Side-chain changes in a minibinder designed against dephospho-CoA kinase

The target was dephospho-CoA kinase from the TACK group.

Target sequence: MSSRCPGKPIVLIVGLPGSGKDEASKTLEEALGYKIIRMSDLLIEEVERRGLSKTRESLRSVGIELRRERGASVIAKLAIEIIKRSPPPRCYVVNGIRNIEEIDEFKKEFGEDVVTIAILSSKWLRFIRTSLRKREGFDRGSYEEFLREDREEIETFHLGDALVYADHFLINEGCLEEFKWKLLSLVTG

Starting 65-residue binder: MEVPEDILEILKDFYKNHIGEEIDEDDPEEVEIYLRLIKFYIKNSGGKSIEDREALRKLREFLGL

Predicted starting complex, target first:
Amino acid sequence: MSSRCPGKPIVLIVGLPGSGKDEASKTLEEALGYKIIRMSDLLIEEVERRGLSKTRESLRSVGIELRRERGASVIAKLAIEIIKRSPPPRCYVVNGIRNIEEIDEFKKEFGEDVVTIAILSSKWLRFIRTSLRKREGFDRGSYEEFLREDREEIETFHLGDALVYADHFLINEGCLEEFKWKLLSLVTG
Amino acid sequence: MEVPEDILEILKDFYKNHIGEEIDEDDPEEVEIYLRLIKFYIKNSGGKSIEDREALRKLREFLGL
């Protein structure tokens, strides 16, 4: 009788770069068997379909254009179609929610089966995490560049609205094992 | 030039437990990056995620903070 998910079937993750979104998604996959949808992967597929290079600038411009032409929730609709085509049980973590329209689209389709979790960390820890992924050392210009990009996520893509709109908030400032445990507890119960 | 053993242990604990990174202690350029980043963190945040007060005090002293 494994026709049900171990917890909430559809888990939406909202977080700024370096907050721990990927760690959260991996934790749900490894501990609970959830499948991962990365919203950025769906955008990358559209960039490739258009014959464009997979650059940050192409992803940004295609993402803006696609949302302007087809609505703010367009990427969410693509993700929903993937989920609906899957054989049950449909236990998914959706990584990279960016706006409230996407959250609303998932809740419209799946109702109470959806939970939205905002992952929060200070910009200083998020900078350390992103710096280590890029193998960059600290300097003043590097942090200022990080802040500029971080503000774009908030100001252009309205990620701050989605963060506040979440059902639950997890702070990723302490021990990673404690963060993982709190996440699993939240999803299962 | 040389990182004291107790400082290195504090670094390894911070990065493993709070960042999820294993330090290659045999790579001095990598260790230097980790030192710069934790110095940045302590300077800006006061080191609040480092609950071990003795560890924080040793780091501040070593880093010149």

All structures and binding outcomes described here were computed, not measured.

Computationally, the binder carrying I33M and L37Y, both in helix 2, bound more favorably than the starting design. Tyr37 kept the leucine's contacts with target Ile128, Ser131, Leu132 and Phe138, reached Phe127, and hydrogen-bonded to the Glu136 backbone. Met33 lay against target Leu132, whereas isoleucine had only grazed Glu136 and Gly137. The longer side chains probably covered this largely hydrophobic surface better, although their contributions could not be separated. Both were carried forward.

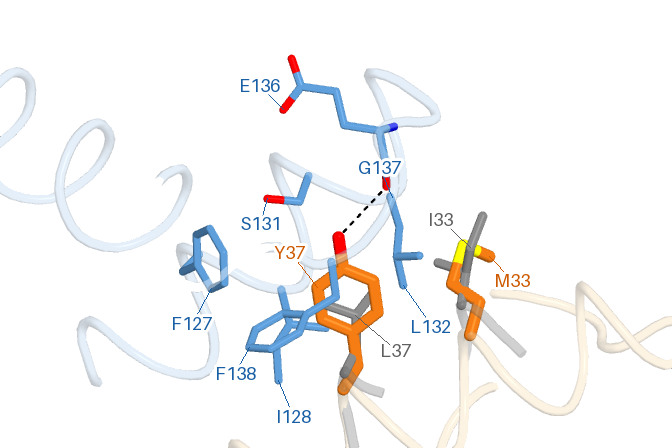
L37Y and I33M near target Phe127, Leu132, Glu136 and Phe138, with old side chains gray, new ones orange and target residues blue. Throughout, dashed lines are the polar contacts of just the one model drawn; the text goes by what most predictions agree on, which may be fewer bonds.

The mutant carrying N17W and N44Y was predicted to underperform the best design so far by a wide margin, and could not be placed reliably on the target. Asn17, in helix 1, had made a backbone-to-backbone hydrogen bond with target Leu176, and Asn44, in helix 2, had touched target Trp124. Either bulky ring may have crowded its site.

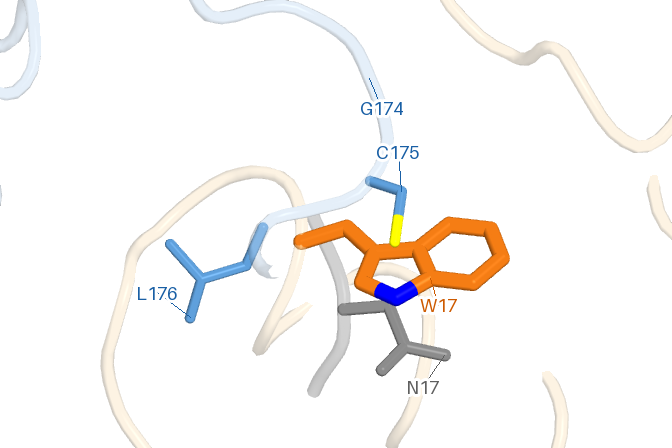
N17W beside target Gly174, Cys175 and Leu176.

Together, H18N and Y37R were likely very detrimental to predicted binding relative to the best design so far, and no dependable complex emerged. In helix 1, His18 had contacted target Gly174 and hydrogen-bonded to its backbone, while its own backbone bonded to target Arg129. Asparagine offered less surface there, and arginine brought a charge to the hydrophobic site of binder Tyr37.

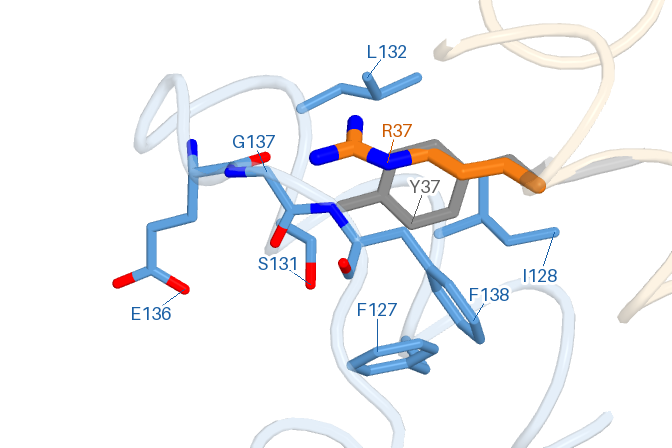
Y37R, overlaid on the earlier pose, near target Phe127, Ile128, Leu132 and Phe138.

Mutant M33A/Y34N/F40H/S49F showed a large loss in computed affinity against the best design so far, leaving its position uncertain. Binder Met33 and Tyr34 had covered target Leu132, while Phe40 had nestled among target Trp124, Phe127, Ile128, Phe138 and Tyr143. Smaller or more polar replacements plausibly weakened this packing. S49F also added bulk to a loop near target Glu173.

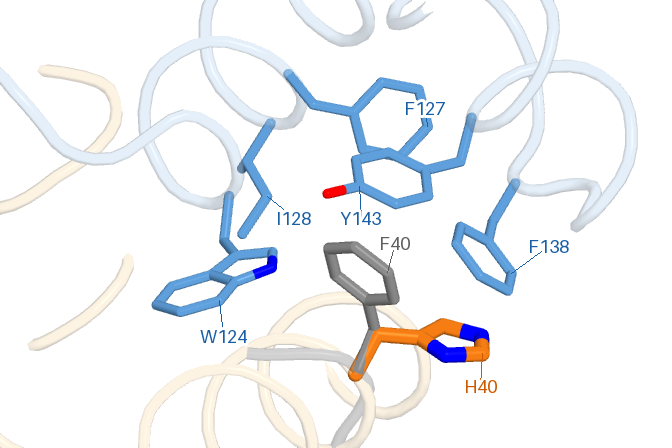
F40H, overlaid on the earlier pose, among target Trp124, Phe127, Phe138 and Tyr143.

In the calculations, the binder carrying E2N and Y15M bound less favorably than the best design so far. Binder position 2 made no consistent contact before or after. In helix 1, Tyr15 had rested on target Leu132, which methionine scarcely reached. Binder Tyr37 also lost contact with target Phe127, and Tyr41 with Ile128, suggesting that the ring at 15 helped seat the neighboring helix.

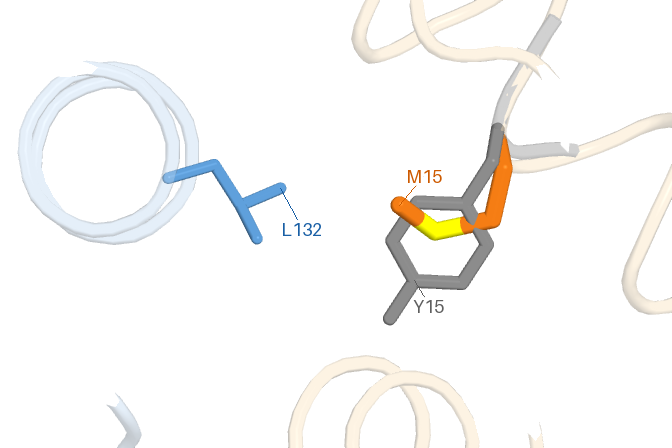
Y15M beside target Leu132.

With F14N, K16R, N17H and Y37R, the binder was expected to fall far short of the best design so far, and its placement was unresolved. Binder Phe14 and Lys16 had only brushed target Leu125 and Leu176, respectively, while Asn17 had bonded to the Leu176 backbone. Losing the well-packed Tyr37 ring was one plausible cause; a polar residue at 14 might also have destabilized the binder.

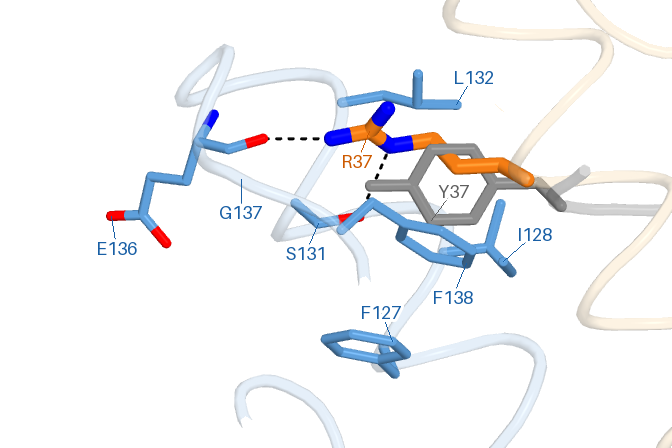
Y37R near target Phe127, Ile128, Leu132, Glu136 and Phe138.

The combination of H18L, Y37I, F40M and S49F was predicted to be highly detrimental relative to the best design so far, yielding no trustworthy complex. It altered the binder's contacts near target Gly174 and Glu173, and removed the rings at 37 and 40 that had shared target Phe127, Ile128 and Phe138. Hydrophobicity alone appeared insufficient, and isoleucine could not supply the side-chain hydrogen bond to target Glu136.

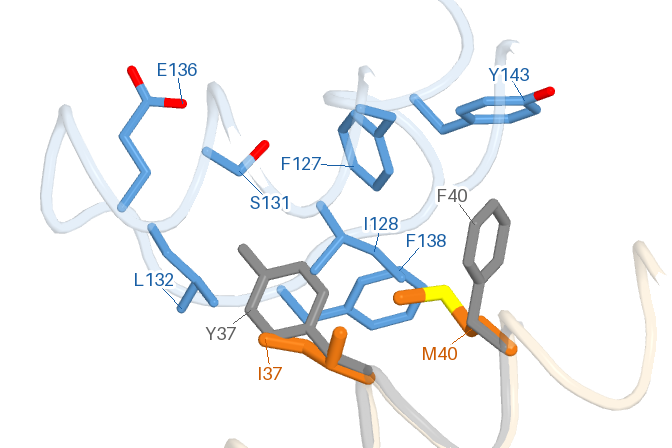
Y37I and F40M, overlaid on the earlier pose, near target Phe127, Ile128, Phe138 and Tyr143.

Mutant N17E/Y41L registered a steep drop in predicted affinity from the best design so far, with no credible binding arrangement. Tyr41, in helix 2, had spanned target Leu125 and Ile128, and leucine may have been too short to do so. Glutamate also placed a charge where binder Asn17 had paired with the backbone of target Leu176.

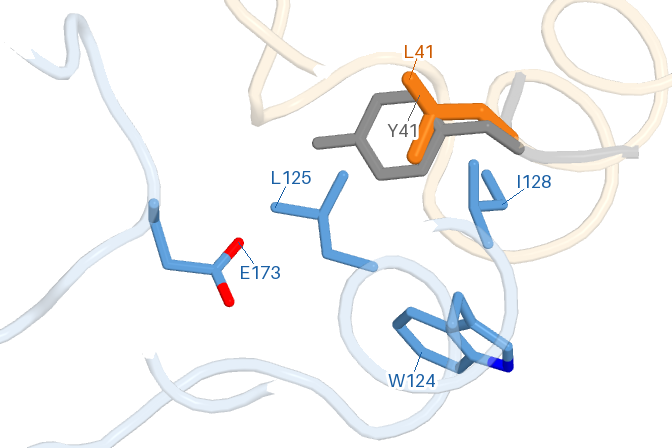
Y41L, overlaid on the earlier pose, near target Trp124, Leu125, Ile128 and Glu173.

As modelled, the binder carrying K16Q, N17D, Y37R and Y41W bound far less favorably than the best design so far. Gln16 lost its faint contact with target Leu176, but Asp17 preserved the backbone bond, and Trp41 still covered target Leu125 and Ile128. Arg37 hydrogen-bonded to target Ser131 and the Glu136 backbone but missed Phe127. Binder Ile19 separated from target Ile128, and Glu21 from Leu132. Polar bonds apparently did not compensate for lost packing.

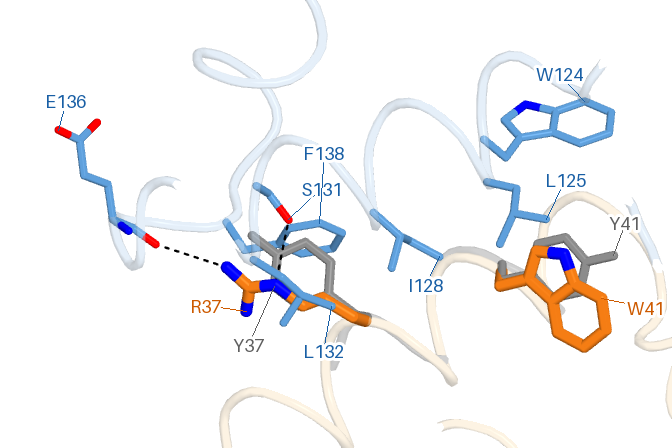
Y37R and Y41W near target Leu125, Ile128, Ser131 and Glu136.

The mutant carrying N17H, Y34V, Y37L and F40L was predicted to underperform the best design so far. His17 touched target Cys175 instead of bonding to Leu176, and Val34 hardly reached target Leu132. Leu37 lost target Phe127, Phe138 and the Glu136 bond, while Leu40 retained only Trp124. The smaller side chains probably underfilled the site, and a new salt bridge from binder Glu30 to target Arg135 did not rescue it.

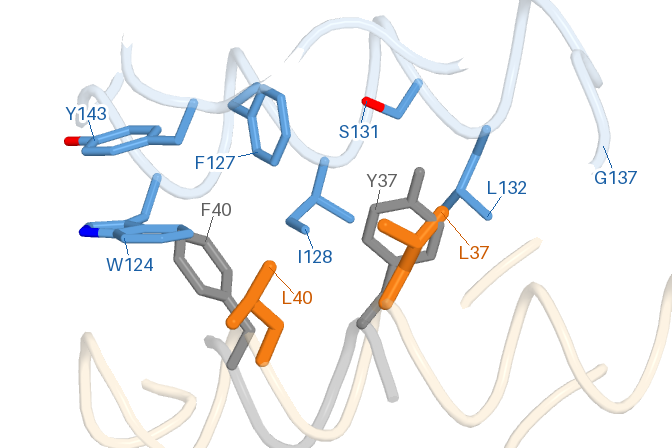
Y37L and F40L near target Trp124, Phe127, Ile128 and Tyr143.

G20V with F40M was likely strongly detrimental to modelled binding compared with the best design so far, and the binder's location became uncertain. Gly20 lay in a loop just touching target Leu176, where valine might have strained the turn. Flexible methionine may also have suited target Trp124, Phe127, Phe138 and Tyr143 less well than the flat ring of binder Phe40.

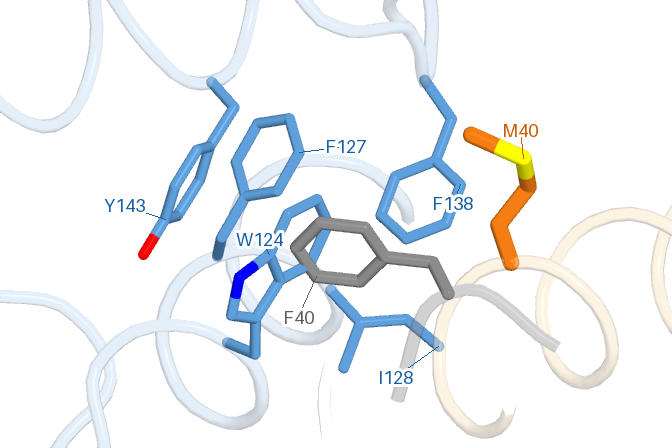
F40M among target Trp124, Phe127, Ile128, Phe138 and Tyr143.

Mutant I23V/R36K showed a gain in computed affinity over the best design so far. Binder loop position 23 stayed clear of the target, and Lys36, in helix 2, lay against target Phe138 as arginine had. Neighboring Tyr37 gained packing and a hydrogen bond with the backbone of target Gly137. The changed residues' own contacts did not explain the gain. Both changes were kept.

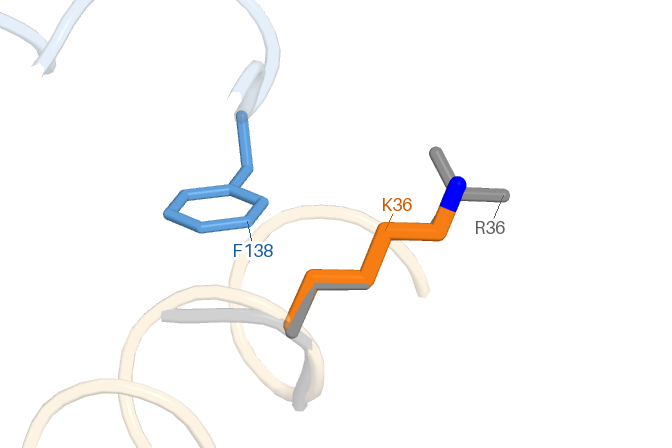
R36K beside target Phe138.

Computationally, the binder carrying E21V, K36E, Y37F and S45K bound unfavorably compared with the best design so far. Val21 lost the glutamate's salt bridge to target Arg135 and its contact with Leu132, and Glu36 largely withdrew from target Phe138. Phe37 kept the ring's packing but, lacking a hydroxyl, lost the bonds to the target Glu136 and Gly137 backbone. These losses seemingly outweighed new contacts from binder Lys45 and Tyr41 to target Glu173, and from Asn44 to Trp124.

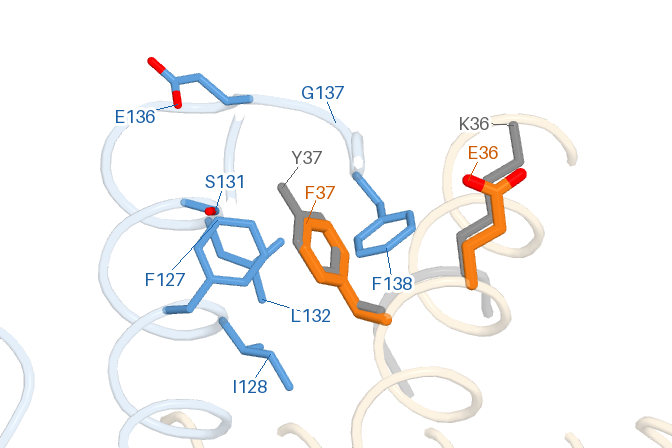
Y37F and K36E near target Glu136, Gly137 and Phe138.

With E2N, H18I, K48P and R53K, the binder was predicted to outperform the best design so far. Only position 18 consistently touched the target. Ile18 gave up the histidine's hydrogen bond to target Gly174, but kept the packing there and the backbone bond to Arg129, and newly reached Leu125. That hydrophobic contact may have helped, although the change was not isolated and leucine at 18 had belonged to a much poorer mutant. All four changes were carried forward.

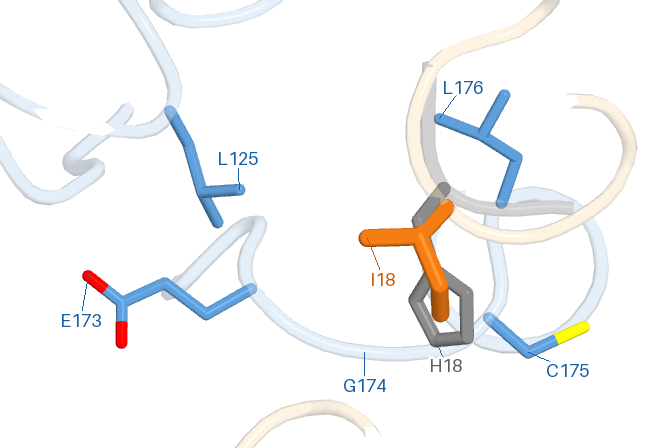
H18I near target Leu125, Gly174 and Leu176.

The combination of G20I, M33H, N44D and S45E was predicted to be severely detrimental relative to the best design so far, and no reliable complex was obtained. Binder Met33 had lain against target Leu132 and Gly137, and Asn44 and Ser45 against Trp124. More polar or acidic replacements probably suited these surfaces poorly, while isoleucine may have distorted the binder loop at 20.

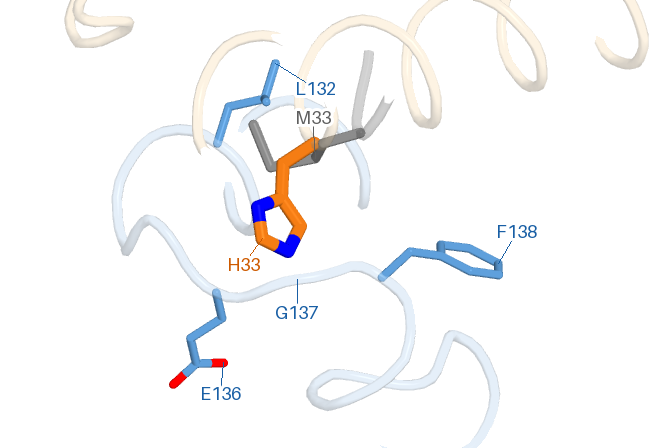
M33H near target Leu132, Glu136, Gly137 and Phe138.

The best design overall carried E2N, H18I, I23V, I33M, R36K, L37Y, K48P and R53K. It was predicted to bind far better than the starting design, with a confidently modelled interface.

Final sequence: MNVPEDILEILKDFYKNIIGEEVDEDDPEEVEMYLKYIKFYIKNSGGPSIEDKEALRKLREFLGL

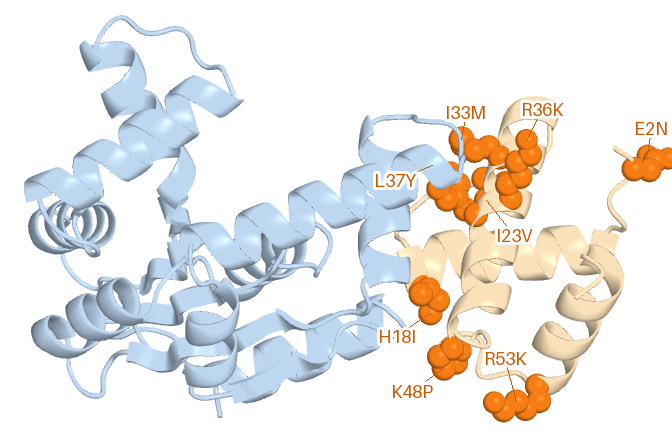
The final complex, with the target pale blue, the binder pale orange and side chains differing from the start as orange spheres.

The predictions favored broad hydrophobic and aromatic coverage of the target helix from Trp124 to Leu132. Binder helix 2 carried most of it: Tyr37 combined ring packing with a hydrogen bond to the target Glu136 backbone, Phe40 met the target's aromatic cluster, and Tyr41 covered target Leu125 and Ile128. Binder Tyr15, Met33 and Tyr34 surrounded target Leu132, Ile18 and Ile19 extended the nonpolar surface, and Lys36 lay along target Phe138. At the edges, the favored designs kept backbone bonds from binder Asn17 and Ile18 to target Leu176 and Arg129, and a salt bridge from binder Glu21 to target Arg135.

The predictions disfavored mutants that replaced the binder's rings at 37 or 40 with aliphatic or more polar side chains, put a branched residue at Gly20, or placed bulky or acidic groups at 44 and 45. Because every mutant combined several changes, these preferences remained inferences.